# Shaping a minibinder around a tryptophan

A tryptophan sits on a helix of the DUF5666 domain-containing protein, offering its broad indole ring to a partner. Nearby are a serine, an arginine, a hydrophobic stretch of strand and several loops. This site is the target for a 69-residue minibinder. Every structure and outcome here is a computer prediction, and none has been tested by experiment.

Target sequence: MHFTFTWRARARAWLALAATLPGLIGLFLTGTAHAHHGWSSFDTRHAYFVSGTITQVRWGNPHSEVRLRIDSTALPAGFRSRPLPPGANEDSGKATLASARAYAGEQKELRIVLAGPSWMSRWGLERPLEVGEKIEVVGYLNSEEDVELRPMMFWLANGQGVWQQLTSLPRQPEPAPATR

Starting binder: QFEDLSPEEQQRVENEAFSKLIAFYEENRGRMSASEILAEFVRRNGLAEDSPVVQSMRTALEEGFYPPQ

Predicted structure:
Amino acid sequence: MHFTFTWRARARAWLALAATLPGLIGLFLTGTAHAHHGWSSFDTRHAYFVSGTITQVRWGNPHSEVRLRIDSTALPAGFRSRPLPPGANEDSGKATLASARAYAGEQKELRIVLAGPSWMSRWGLERPLEVGEKIEVVGYLNSEEDVELRPMMFWLANGQGVWQQLTSLPRQPEPAPATR
Amino acid sequence: QFEDLSPEEQQRVENEAFSKLIAFYEENRGRMSASEILAEFVRRNGLAEDSPVVQSMRTALEEGFYPPQ
Repeated sequence: MHFTFTWRARARAWLALAATLPGLIGLFLTGTAHAHHGWSSFDTRHAYFVSGTITQVRWGNPHSEVRLRIDSTALPAGFRSRPLPPGANEDSGKATLASARAYAGEQKELRIVLAGPSWMSRWGLERPLEVGEKIEVVGYLNSEEDVELRPMMFWLANGQGVWQQLTSLPRQPEPAPATR
Repeated sequence: QFEDLSPEEQQRVENEAFSKLIAFYEENRGRMSASEILAEFVRRNGLAEDSPVVQSMRTALEEGFYPPQ
């Protein structure tokens, strides 16, 4: 008689098979990752907008990273009222768009930290971002590491928006001053 | 076997593991914190706490890449 595998036994065997190589790669790549504690290292009072070109990609777990050369910081017309990407939390998404300001820091290139491939696929991005690809990003700056921006959402050149289902913001960001 | 899988296949297997965690997370959000959800997933599946997948899942949690409660 064949015993049916319990979901515990199947999951354990499957995860053990999956763990050997991705875990080794993840350990190497997370050696420089910081323990971010969610939003504790970020200044969530003000959201910043950047448009740019990807110059480097690491697409993996526990998170993905891209380097983004800043091409423009000017907000597109109507950006603060742009439709949110699918699956977005409406309150935090609208608050982030309303807070968005042109990036005004000194970096010419930002480190953009994104969720891993499984989350990205669930959120509608079923492929790695690519070197040379142009994206628009809105999110929050790391107050302890001045090169990192964590996006709440971003848009591909074809107009597809991606929402990152991040842990809740610790406070609502401040709306941007009225602009023209 | 596993070592014979291409990098793309290995990533697909890892992503399936994360997808199961994500599905479990979605079933339990609003009732448990993300930290409690991960701990319960690990416990229910009999996963080793030192396994690379669990370490990676824990790191993602600490970095805030789980959906809000």

The binder's first helix runs past target Asn61, Ser118, Trp119 and Arg122. Its third helix meets target Pro62 and His63, and its tail reaches Val113, Leu114 and Trp119. Each round makes substitutions in the baseline, the best design so far, and only favored changes carry forward.

## Round 1: F18E

Binder Phe18, in the first helix, rests against target Asn61. Glutamate here is disfavored by the calculation. The binder shifts, and Glu18 meets target Ser118 instead. A flat ring probably covers the asparagine better than a flexible acid does.

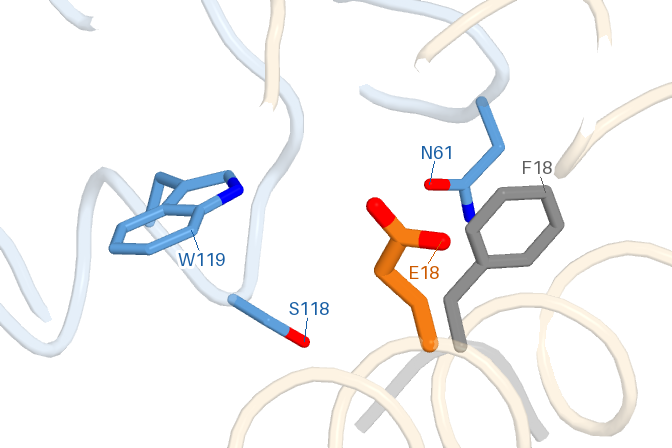
F18E near target Asn61, Ser118 and Trp119, with the old side chain gray, the new one orange and target residues blue. The close-ups each come from a single predicted structure, whose polar contacts are dashed; the text follows the consensus of the predictions, so the two can differ.

## Round 2: F2L/N15D/F65P

Binder Phe2 touches target Leu17, Asn15 meets Pro117 and Ser118, and the tail's Phe65 nestles among His63, Val113, Leu114, Ala115 and Leu166. The calculation strongly disfavors the trio and finds no reliable placement. Proline may leave that largely hydrophobic patch underfilled, though the other substitutions could also contribute.

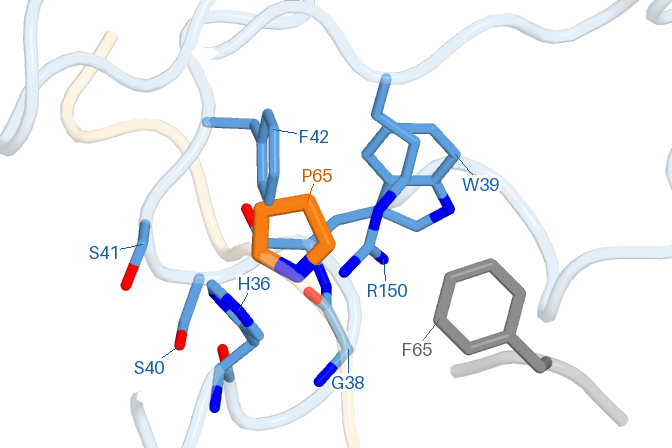
F65P with target His36, Trp39, Phe42 and Arg150.

## Round 3: I22F

From the first helix, binder Ile22 touches target Ser118, Trp119 and Arg122. Phenylalanine is disfavored. The pose moves, and of those partners Phe22 keeps only Trp119, which suggests that the ring is too bulky to settle among all three.

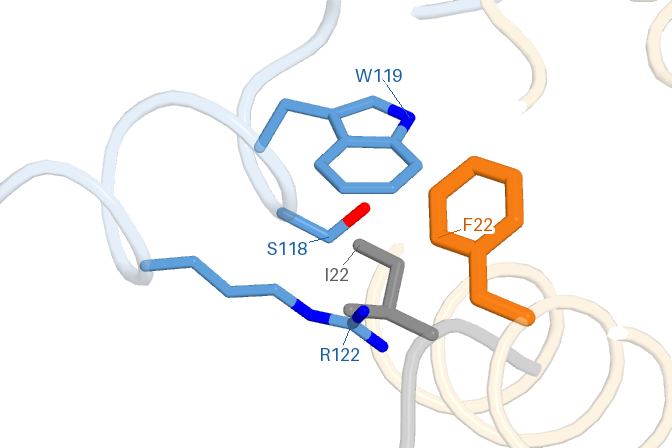
I22F beside target Ser118, Trp119 and Arg122.

## Round 4: N15D/E16V/I22V

Along the same helix, binder Asn15 lies against target Pro117, Glu16 grazes Trp14, and Ile22 sits beside Trp119. This combination is disfavored by the calculation. In a shifted pose, Asp15 hydrogen-bonds to target Asn61 but gives up Pro117 and Ser118, while Val16 has no lasting partner. Val22 keeps isoleucine's contacts, so the cost may lie with the other two.

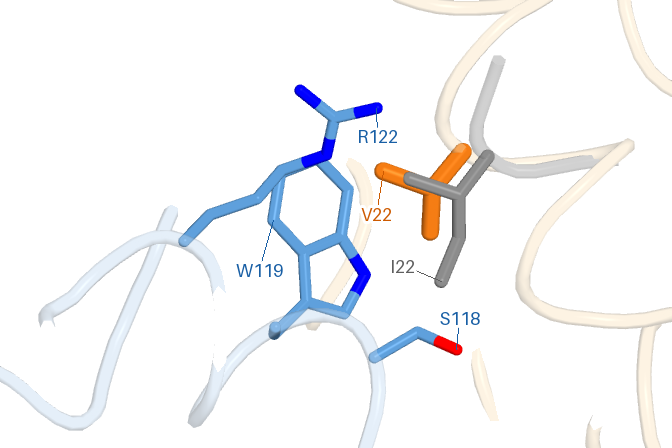
I22V with target Ser118, Trp119 and Arg122.

## Round 5: E14P

Binder Glu14 leans on target Asn61. Proline is strongly disfavored, and the binder's position becomes uncertain. Proline lacks the amide hydrogen that helical hydrogen bonds need, so it probably distorts the first helix.

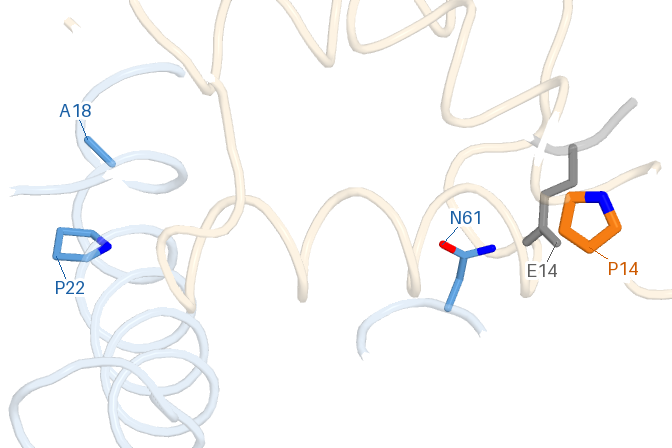
E14P with target Ala18, Pro22 and Asn61.

## Round 6: E14K/E16V/P68I

Binder Glu14 contacts target Asn61, Glu16 brushes Trp14, and the tail's Pro68 rests on Gln165. The calculation strongly disfavors this set, yielding no convincing complex. Removing two acids, adding a base and loosening the tail could each matter, but their effects cannot be separated.

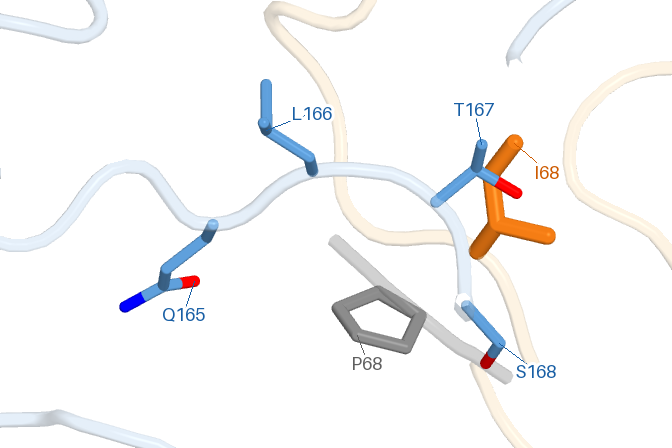
P68I beside target Gln165, Leu166, Thr167 and Ser168.

## Round 7: Y66M

In the tail, binder Tyr66 lies against target Trp119. Methionine is favored and joins the baseline. It keeps the tryptophan contact as the binder resettles. Binder Ala60 now reaches target Pro62 and the Gly64 backbone bonds to Arg150, although binder Glu63 loses its hydrogen bond to target His63. A flexible thioether may fit against the indole while leaving its neighbors more freedom.

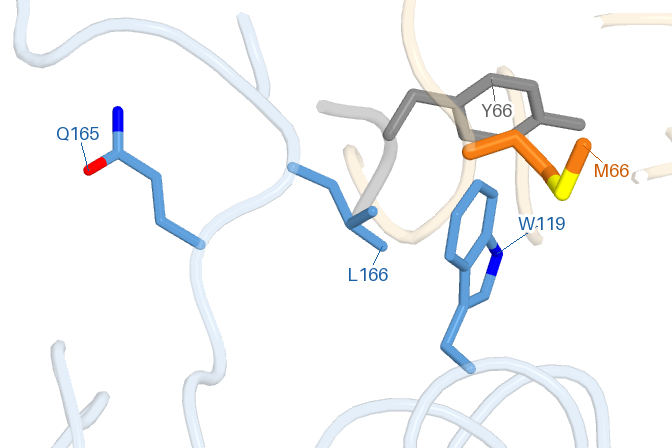
Y66M with target Trp119, Gln165 and Leu166.

## Round 8: N15D/F18M/D50S/S56R

Binder Asn15 and Phe18 both contact target Asn61, and Asn15 also meets Pro117 and Ser118. Binder Asp50, in a loop, has no regular partner, while Ser56 in the third helix skims target Asn61 and Pro62. Together the substitutions are strongly disfavored, leaving no dependable pose. Disturbing several neighbors of Asn61 at once is a plausible cause.

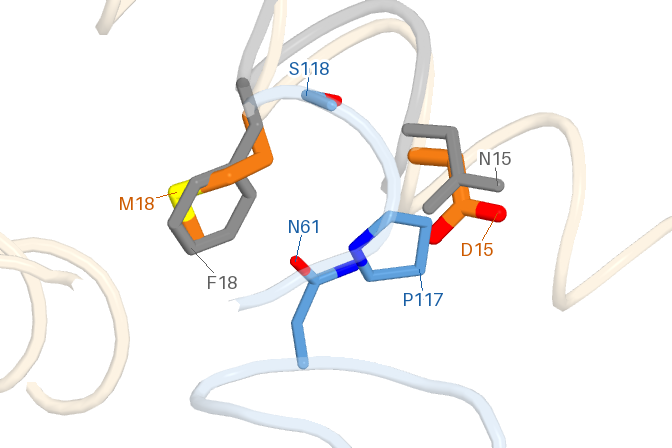
N15D and F18M near target Asn61, Pro117 and Ser118.

## Round 9: P68S

In the current baseline, binder Pro68 sits against target Thr167. The calculation favors serine, so it stays. The pose adjusts, and Ser68 makes only glancing contact with Thr167. The contacts do not explain the gain.

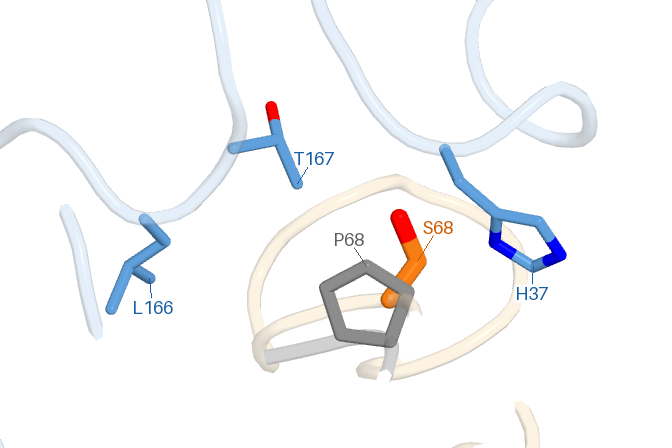
P68S with target His37, Leu166 and Thr167.

## Round 10: F18Y/I22V/F65M

Binder Phe18 covers target Asn61, Ile22 meets Ser118, Trp119 and Arg122, and Phe65 occupies the patch around Val113 and Leu114. The set is favored by the calculation, and all three carry forward.

Tyr18 and Val22 keep their predecessors' partners, while Met65 touches target Val113, Leu114, Arg150 and Leu166. As the binder moves, its Glu26 settles against Trp119 and Arg122 and its Pro67 trades Leu166 for Trp123, but its Asn15 leaves Pro117 and Ser118. Slimmer side chains may allow a closer fit to the tryptophan's helix, though no single substitution can take the credit.

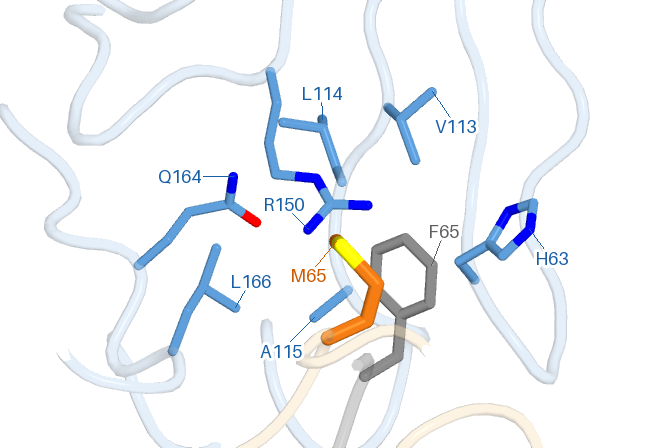
F65M among target His63, Val113, Leu114, Arg150 and Leu166.

## Round 11: E26R/T59G/E63L

Binder Glu26 lies against target Trp119 and Arg122. In the third helix, Thr59 touches target Pro62, and Glu63 once again hydrogen-bonds to target His63. The calculation strongly disfavors the variant and cannot place it reliably. Each change has a possible cost: arginine could repel Arg122, glycine could weaken the helix, and leucine's side chain cannot hydrogen-bond.

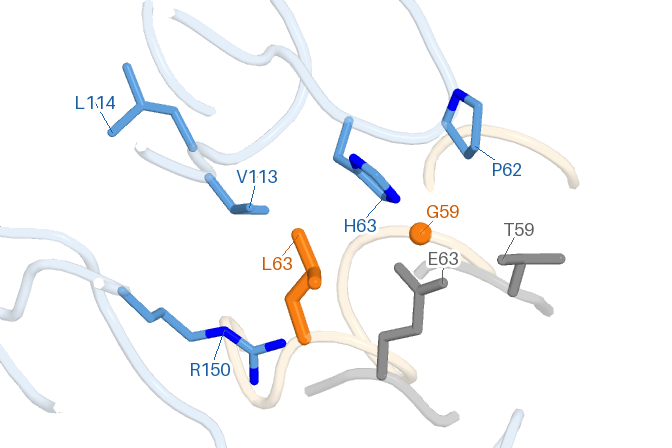
E63L and T59G with target Pro62, His63 and Arg150.

## Round 12: V22A

Binder Val22 fits among target Ser118, Trp119 and Arg122. Trimming it to alanine is strongly disfavored, and no clear docking arrangement emerges. A lone methyl group is probably too small to fill the space that valine or isoleucine occupies.

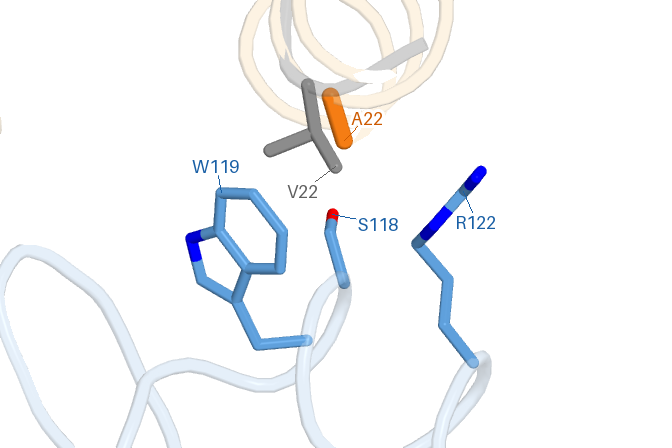
V22A beside target Ser118, Trp119 and Arg122.

## Round 13: Q1S/E14T/A34S/S51D

Binder Gln1 and Ser51 lie in loops, Glu14 in the first helix and Ala34 in the second. None makes lasting contact with the target in this baseline. The group is favored and is kept.

Thr14 now touches target Asn61, while the other three remain without partners. In the adjusted pose, binder Gln11 hydrogen-bonds to the backbone of target Trp59, and both Ser19 and the Asn15 backbone bond to target Ser118. A better-seated first helix may explain the gain, but threonine's share is not isolated.

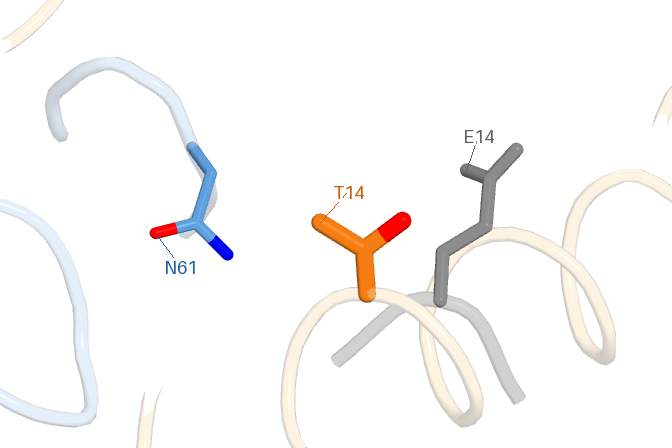
E14T next to target Asn61.

## Round 14: V22R

Binder Val22 still contacts target Ser118, Trp119 and Arg122. Arginine is strongly disfavored by the calculation. It reaches all three, even hydrogen-bonding to the Ser118 backbone, but the binder shifts. Its Ser19 loses a backbone bond to Ser118, and its Glu26 no longer rests against Arg122. The long, positive side chain probably crowds the site and repels the target's arginine.

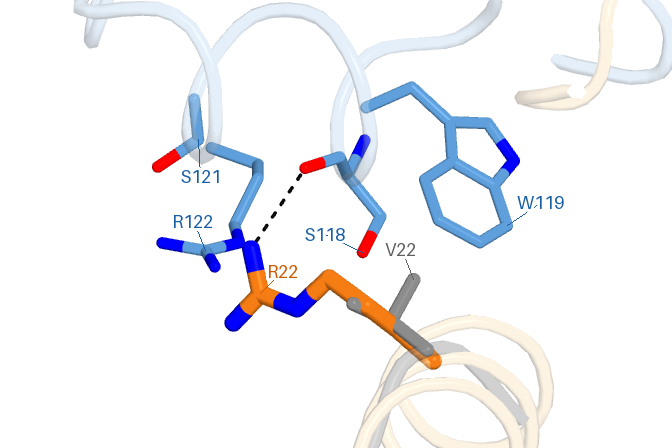
V22R with target Ser118, Trp119, Ser121 and Arg122.

## Round 15: E63R

Binder Glu63 hydrogen-bonds to target His63 through its side chain and to Arg150 through its backbone. The calculation strongly disfavors the charge reversal. Only the backbone bond survives, and the displaced first helix loses its bonds to target Trp59 and Ser118, despite new contacts with Asn61 and Pro62. An acid likely suits this histidine and arginine neighborhood better than a base.

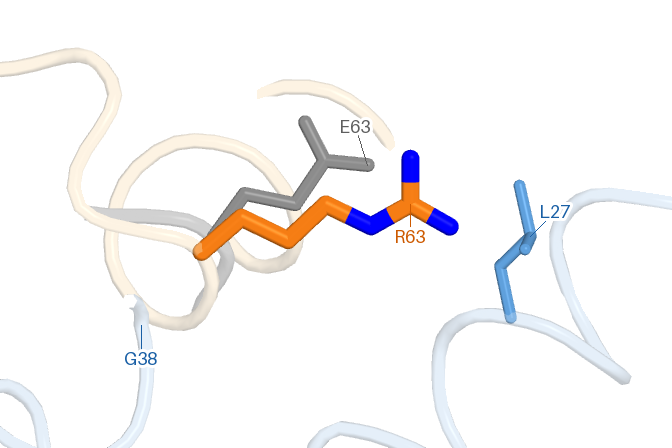
E63R with target Leu27 and Gly38.

## Round 16: Y25H/M66V/P67T

Binder Tyr25, in the first helix, joins the tail's Met66 and Pro67 around target Trp119. Met66 also shares a backbone hydrogen bond with target Thr167, and Pro67 touches Trp123 and Gln165. Replacing all three is strongly disfavored, with no trustworthy pose. Smaller or more polar residues probably strip away the indole's hydrophobic cover, though the blame cannot be divided.

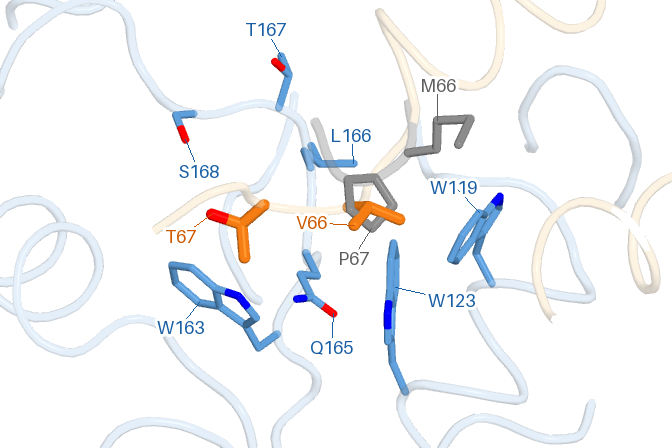
P67T and M66V near target Trp119, Trp123, Gln165 and Thr167.

## The resulting design

The best design is the baseline from round 13: SFEDLSPEEQQRVTNEAYSKLVAFYEENRGRMSSSEILAEFVRRNGLAEDDPVVQSMRTALEEGMMPSQ

It carries Q1S/E14T/F18Y/I22V/A34S/S51D/F65M/Y66M/P68S. The calculation strongly favors it over the start and models its interface with confidence.

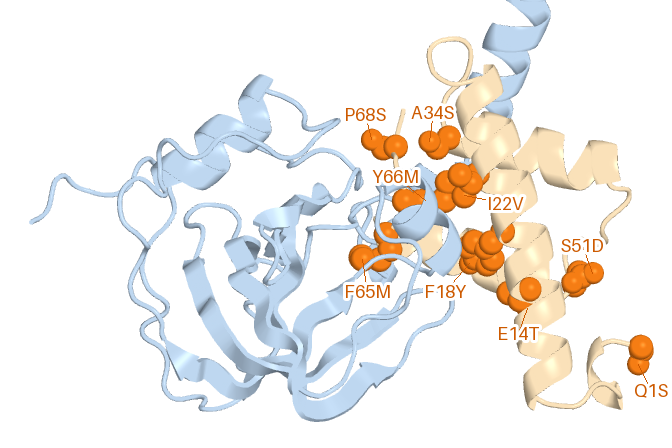
The final complex, with the target pale blue, the binder pale orange and side chains that differ from the start as orange spheres.

## What this target wants

The predictions favor a hydrophobic collar around target Trp119, built from binder Val22, Tyr25, Met66 and Pro67. Position 22 has the clearest requirement, a medium, branched side chain such as valine or isoleucine, since alanine, phenylalanine and arginine are each disfavored. At position 66, methionine is preferred to tyrosine.

In the tail, the favored design lays Met65 over target Val113, Leu114 and Leu166, and bonds the backbones of Gly64 and Met66 to target Thr167. Serine is preferred to proline at binder position 68, where it ends up hydrogen-bonding to target Thr167 and Ser168.

Around this core, the predictions favor an aromatic ring at binder position 18 against target Asn61, and glutamate at 63 facing target His63. The best design also pairs its Glu26 with target Arg122 in a salt bridge, and runs neutral polar residues at 11, 14, 15 and 19 along target Trp59, Asn61 and Ser118.

They argue against proline within the first helix and positive charge near target Arg122 or Arg150. Aspartate at binder position 15 also deserves caution: every variant carrying it is disfavored, although it is never tested alone.